Reading a nanobody interface, one trial at a time

The target is a bacterial DUF4926 domain-containing protein, possibly just one domain of it. The binder is a 121-residue nanobody, numbered sequentially along its chain rather than by an antibody scheme. Every structure here, and every gain, loss or tie, is estimated by computation rather than measured.

Target sequence: MKFKLYQEVVLLSDILEKNLKKGDIATVIDFHPSKHTADGYSLEVFNALGDTIAVLTLPESGIDELKESEVLSIRVLENI

Starting nanobody: QVQLQESGGGLVQAGGSLRLSCAASRSDARILEANWYRQPPGMQRELVATIKGAGRTNYADSVKGRFTISRDRARNTVYLQMNSLKPEDTGVYYCNAKVYLSDTFDTENYWGQGTQVTVSS

Modelled complex:
Amino acid sequence: MKFKLYQEVVLLSDILEKNLKKGDIATVIDFHPSKHTADGYSLEVFNALGDTIAVLTLPESGIDELKESEVLSIRVLENI
Amino acid sequence: QVQLQESGGGLVQAGGSLRLSCAASRSDARILEANWYRQPPGMQRELVATIKGAGRTNYADSVKGRFTISRDRARNTVYLQMNSLKPEDTGVYYCNAKVYLSDTFDTENYWGQGTQVTVSS
């Protein structure tokens, strides 16, 4: 598996149904190997206070590792 | 279909310590966040401690500095370390958790059956 359990990863695209955007950070909580399609990862997303606000599954191509050249910033959730 | 199992309760003298454990019944169930509640004799269940998905903790004023909630992701277990126990800590302790299930790719909240803690003077 390319990403390890409990590794932090970045979303590579918006996930509108979950109110998530490209650049949001998630934690890997499960791995789903597939022999016919790309491997999948289940992810947990937190708000700034550490509450779980989403759980979702994406293909490996939908996430990437965090890089030393990147600085985290705050995004305010838009839906009320 | 998932059961949370508390363990580690028992009889202890005042000033003593106990460590409670809460584990999911299935190996493919992951505890994401958890709460410990207690129900003293003849009273309503009250929140004691919380651990959030990212690990932040909160405590009831009555247990701050004496109790510590923690989570071991490798063992998929939540703990409540209870130090400097008092007779008023006596009660049934319940684990409540948001659990991720690998087979449904979703979460659900569960309660444990409870474990008795009795603190004698």

The site on the target comprises strand residues Y6, I29, D30, H32, S42, E44, F46, V55 and T57, and loop residues L5, L49, G50, D51 and T52. The nanobody meets it with all three binding loops, CDR1, CDR2 and CDR3, and with framework residue R73. Each trial makes substitutions in the baseline, the best nanobody so far.

Trial 1 is F105L. In CDR3, F105 rests against target H32. What happens when leucine replaces the ring?

Result: The modelled interface improves, and F105L enters the baseline. L105 lies against target T57, perhaps an easier fit for a smaller side chain. Binder E33 also gains a hydrogen bond to the backbone of target T52, though it now sits near the like-charged target D51.

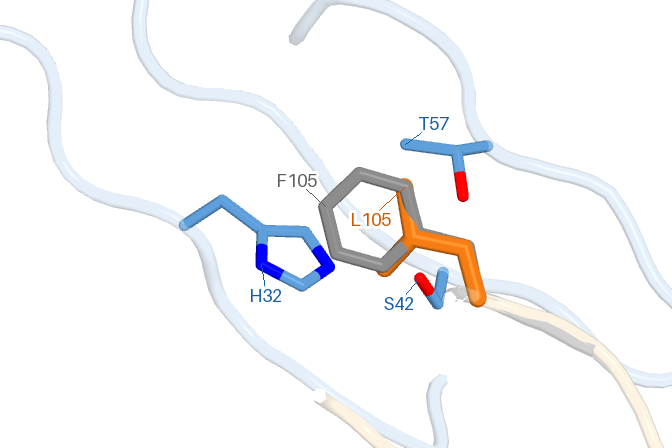
F105L beside target H32, S42 and T57, with the old side chain gray, the new one orange and target residues blue. In every panel, a dashed line is a polar contact in that particular model; the text goes by what most predictions agree on, which may be fewer bonds.

Trial 2 is K52R+G53A+Y100W. In CDR2, K52 forms a salt bridge with target D51, and G53 makes a backbone hydrogen bond with target G50. In CDR3, Y100 covers target I29, D30, S42 and V55, hydrogen bonding to D30 and S42. How do larger side chains fare?

Result: The modelled interaction gets much weaker, and no reliable binding arrangement emerges. Crowding is plausible, but no single substitution can be blamed.

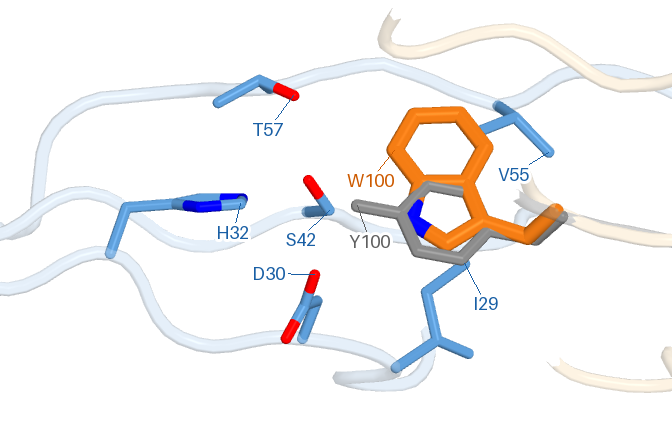
Y100W, laid onto the earlier design's pose, with target I29, D30, H32, S42, V55 and T57.

Trial 3 is A29V+Y100F+L101Y. Binder A29 in CDR1 and L101 in CDR3 have no lasting contact with the target, while Y100 supplies both a ring and a hydroxyl. What follows from removing that hydroxyl and enlarging the other two?

Result: The modelled interface deteriorates sharply. F100 keeps target I29, S42 and V55 but loses D30 and the hydrogen bonds, and binder E33 loses its bond to target T52. V29 and Y101 stay off the target, yet could alter their loops, so the cause is unresolved.

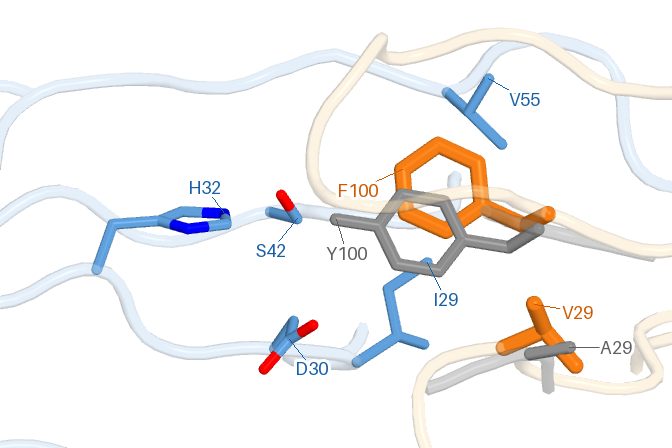
Y100F and A29V with target I29, D30, H32, S42 and V55.

Trial 4 is S102D. In CDR3, S102 hydrogen bonds to target D30. How does aspartate do in its place?

Result: This substitution is predicted to weaken binding greatly. D102 puts a negative charge beside target D30, and binder Y100 loses its own hydrogen bond to that residue. Repulsion probably disturbs both positions.

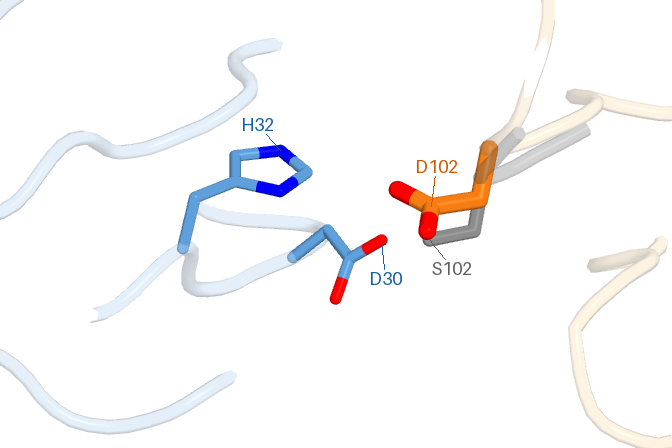
S102D beside target D30 and H32.

Trial 5 is L32E+G53N+L105K. In CDR1, L32 leans on target E44, while binder G53 bonds to target G50 and binder L105 touches target T57. What do polar side chains bring here?

Result: The modelled interaction becomes far weaker, with no dependable placement of the nanobody. An acid facing target E44 may be repelled, but the other substitutions could matter as much.

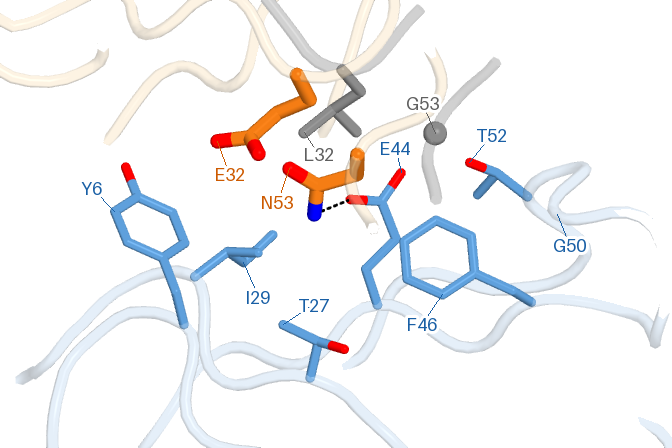
G53N and L32E with target Y6, T27, I29, E44, F46, G50 and T52.

Trial 6 is R30K+K98S+Y100F. In CDR1, R30 forms a salt bridge with target D30 and hydrogen bonds to the backbone of target I29. In CDR3, K98 grazes target T52, and Y100 bonds to target D30 and S42. Where does this combination land?

Result: Predicted binding is essentially unchanged, and the baseline stays. K30 and F100 both lie against target I29 and D30 without the former polar bonds, S98 makes no steady contact, and binder G53 loses its backbone bond. The tyrosine hydroxyl appears dispensable in this setting, so its loss alone may not explain trial 3.

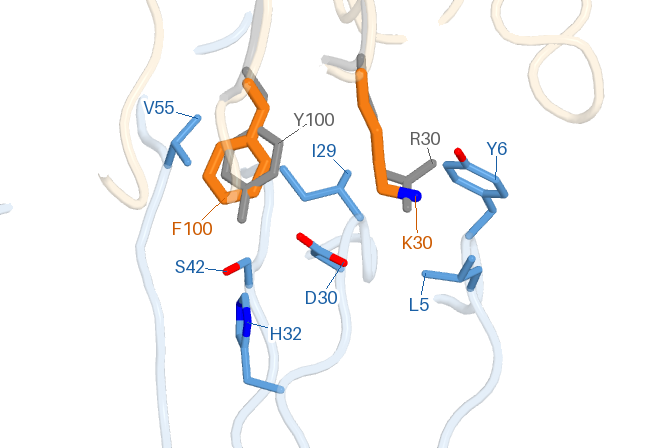
Y100F and R30K with target L5, Y6, I29, D30, H32, S42 and V55.

Trial 7 is Y100E. Binder Y100 spans target I29, D30, S42 and V55. What does glutamate make of this patch?

Result: The modelled interface deteriorates. E100 retains only target V55, and the nanobody shifts, with binder L32 moving from target E44 to V55. Glutamate probably lacks the ring's broad surface, and its charge is a poor match for target D30.

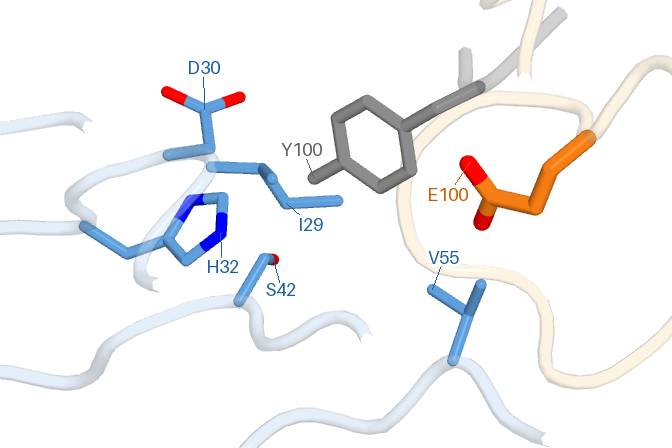
Y100E with target I29, D30, H32, S42 and V55.

Trial 8 is L32F+K52R+S102A. Binder L32 touches target E44, binder K52 meets target G50 and D51, and binder S102 bonds to target D30. What is the net effect?

Result: The combination is predicted to weaken binding. The nanobody shifts, placing F32 against target T52 and V55 and A102 against target H32, while R52 keeps the salt bridge to target D51. Binder R56 gains a bridge to that aspartate too, but this may not repay the hydrogen bonds lost at binder positions 33, 53 and 102.

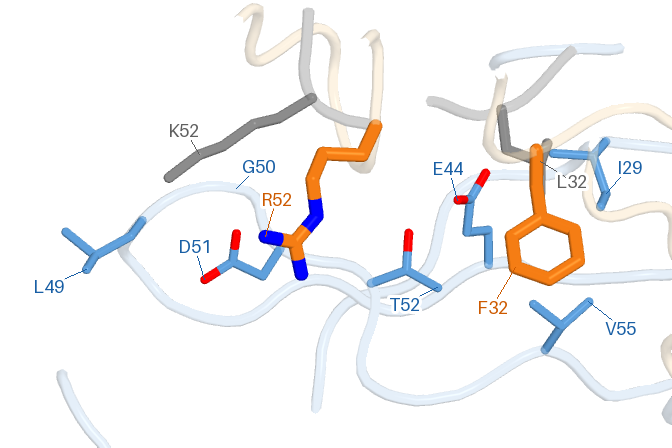
L32F and K52R with target I29, E44, L49, G50, D51, T52 and V55.

Trial 9 is E33K. Just after L32 in the binder, E33 hydrogen bonds to the backbone of target T52 and lies near target D51. What does reversing its charge do?

Result: The modelled interaction gets stronger, and E33K is carried forward. K33 has no steady contact in this model, so relief from repulsion by target D51 is the likeliest reason. Binder K52 gains a hydrogen bond to the backbone of target L49, while binder G53 loses its own to target G50.

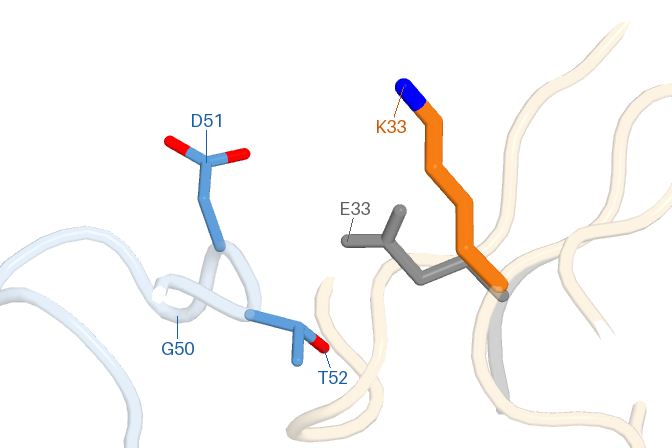
E33K beside target G50, D51 and T52.

Trial 10 is R30Y+L32K+A54V. Binder R30 engages target I29 and D30, and binder L32 touches target E44. In CDR2, A54 sits against target F46 and G50, bonding to the G50 backbone. How does the interface respond?

Result: It deteriorates severely in the model, which finds no convincing pose. Lysine might complement target E44, but any such benefit is hidden, perhaps by the loss of arginine or the bulk of valine.

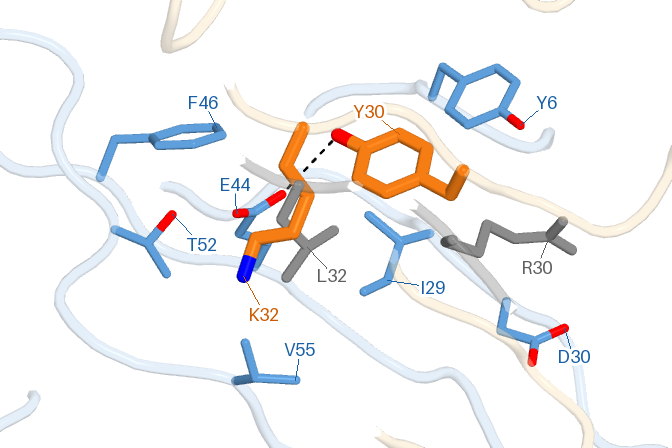
R30Y and L32K with target Y6, I29, D30, E44, F46, T52 and V55.

Trial 11 is G53N+R56E+L105T. Binder G53 now brushes target E44, F46, G50 and T52. In CDR2, R56 lies along target L49, and binder L105 currently touches target H32. Which way does this set move the prediction?

Result: Modelled binding is much weaker, and the nanobody's position is uncertain. G53N recurs from trial 5, making it a suspect, though E56 also adds negative charge near an acidic site.

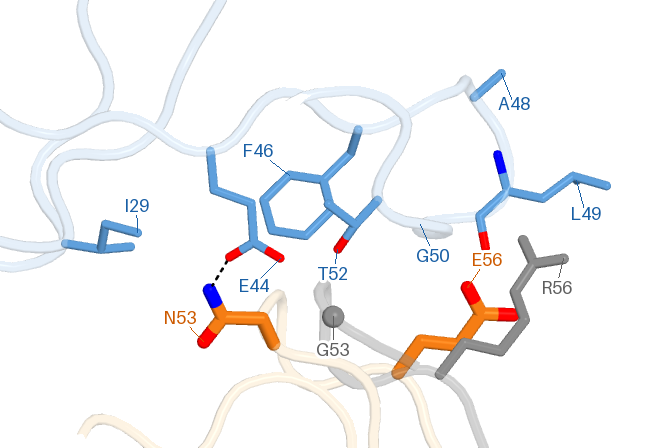
G53N and R56E with target I29, E44, F46, A48, L49, G50 and T52.

Trial 12 is L32M+Y100I+S102E. Binder L32 contacts target E44, binder Y100 covers the patch from target I29 to V55, and binder S102 bonds to target D30. What comes of changing them together?

Result: The modelled interface deteriorates markedly. M32 preserves its contact, but I100 reaches only target V55, and E102 brings a like charge to target D30. Lost ring coverage and repulsion, echoing trials 7 and 4, probably both contribute.

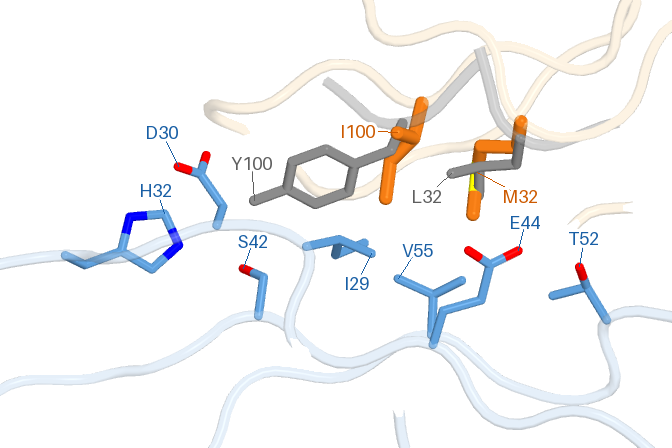
Y100I and L32M with target I29, D30, H32, S42, E44, T52 and V55.

Trial 13 is A29S+S102R+T104L. Binder A29 and CDR3 residue T104 have no regular partner on the target, while binder S102 bonds to target D30. How does this trio compare?

Result: It is predicted to strengthen binding, and all three substitutions join the baseline. R102 forms a salt bridge with target D30, while S29 and L104 stay clear of the target. Binder L32 adds contact with target I29, and binder G53 recovers its backbone bond. Charge pairing is an appealing explanation, although S102R is not tested alone.

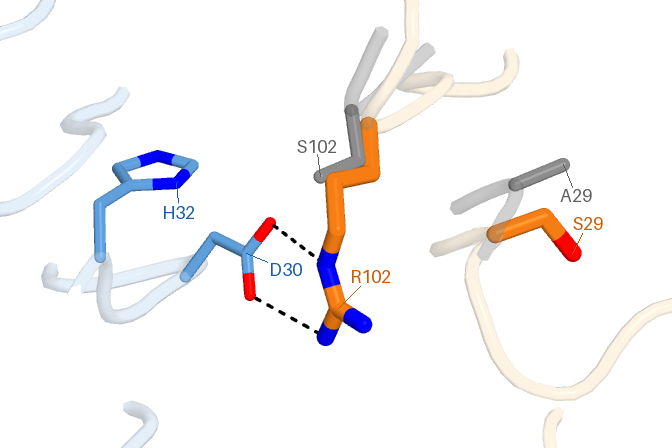
S102R and A29S with target D30 and H32.

Trial 14 is R30I+Y100R+D106S. Binder R30 now lies against target L5 and Y6, hydrogen bonding to Y6 and the I29 backbone. Binder Y100 holds its usual patch, and CDR3 residue D106 skims target V55. What happens with arginine at position 100 instead of 30?

Result: The modelled interaction gets far weaker, and no trustworthy complex is found. Two well-connected side chains disappear together, and an extra positive charge near target D30 seemingly cannot make up for them.

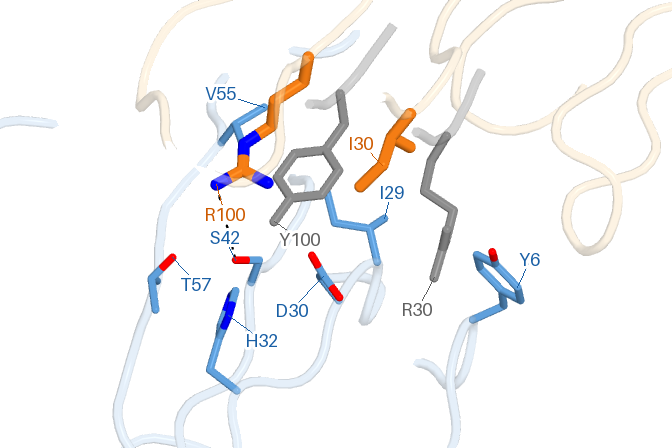
Y100R and R30I with target Y6, I29, D30, H32, S42, V55 and T57.

Trial 15 is K52R+G53H+L105T. Binder K52 bridges to target D51 and bonds to the target L49 backbone, binder G53 bonds to target G50, and binder L105 only brushes the surface around target H32. What do these replacements achieve?

Result: They are predicted to weaken binding substantially. R52 keeps the bridge but loses the backbone bond, H53 adds contact with target T27 and F46, and T105 stays marginal. Binder A54 loses target F46 and binder L32 loses target I29, suggesting that histidine may displace nearby residues.

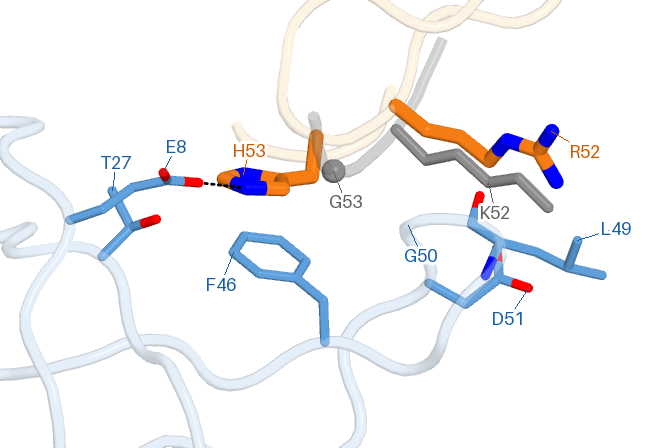
K52R and G53H with target E8, T27, F46, L49, G50 and D51.

Trial 16 is R56G+K98L+N109D. Binder R56 touches target L49 and bonds to the backbone of target A48. Binder K98 grazes target T52, and CDR3 residue N109 has no steady contact. How does this exchange turn out?

Result: The modelled interface improves, and all three substitutions are kept. L98 settles against target T52 and binder L105 against target H32, while G56 and D109 make no lasting contact. Closer nonpolar packing may outweigh the lost arginine contacts, but the credit cannot be divided.

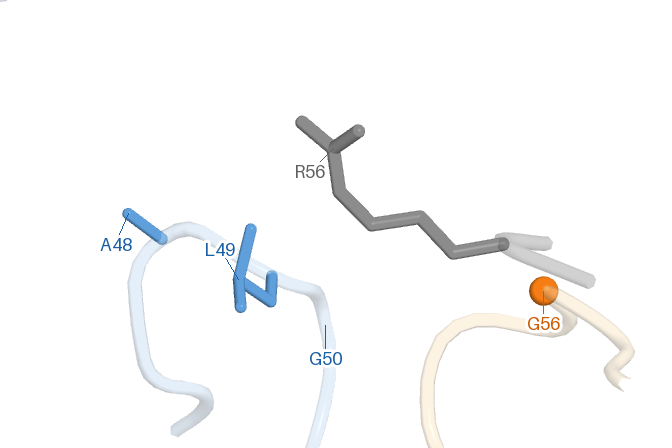
R56G beside target A48, L49 and G50.

Trial 17 is G53N. Binder G53 lightly touches target E44, F46, G50 and T52. What does asparagine do on its own?

Result: The modelled interaction gets much weaker. N53 hydrogen bonds to target E44 and touches target F46, and binder K52 regains a salt bridge to target D51. However, binder R30 loses its hold on target Y6 and its packing against target I29. A side chain here probably pries the interface out of alignment despite its local gains.

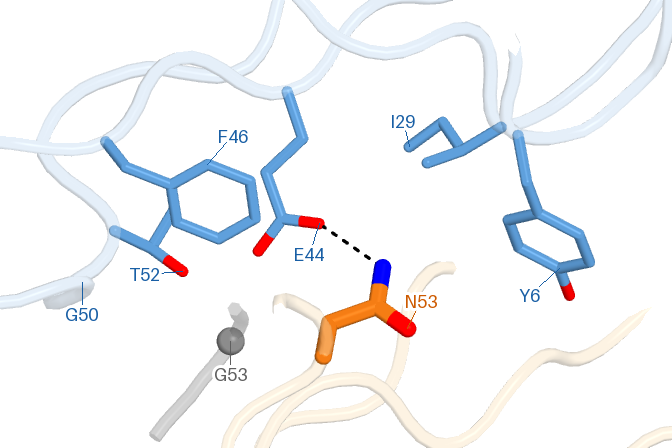
G53N with target Y6, I29, E44, F46, G50 and T52.

The best design is the baseline from trial 16, carrying A29S+E33K+R56G+K98L+S102R+T104L+F105L+N109D. Its interface is confidently modelled, and its predicted binding is far stronger than the starting nanobody's.

Final nanobody: QVQLQESGGGLVQAGGSLRLSCAASRSDSRILKANWYRQPPGMQRELVATIKGAGGTNYADSVKGRFTISRDRARNTVYLQMNSLKPEDTGVYYCNALVYLRDLLDTEDYWGQGTQVTVSS

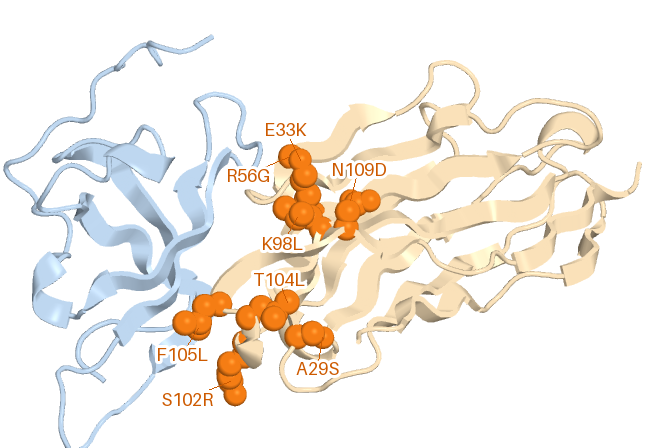
The whole final complex, with the target pale blue, the binder pale orange and side chains that differ from the start as orange spheres.

For this target, the predictions favor an aromatic ring at binder position 100, over target I29, D30, S42 and V55. Tyrosine is retained, and phenylalanine is tolerated in one of its two combinations. They also favor positive charge facing the target's aspartates: in the final model, binder R102 pairs with target D30, and binder K33 with target D51. Binder R30 holds target L5, Y6 and I29, with binder R73 also against Y6.

Along the target's loop from L49 to T52, the predictions favor binder K52 and the compact G53 and A54, which allow close backbone contact. Binder leucines at 32, 98 and 105 supply packing against target I29 and E44, T52, and H32, respectively, although only the last is tested alone.

The things to avoid, by these predictions, are acids at binder positions 33, 100 and 102, loss of the ring at 100, and a side chain at 53. Every replacement of G53 accompanies a large predicted loss, even when it adds contacts of its own.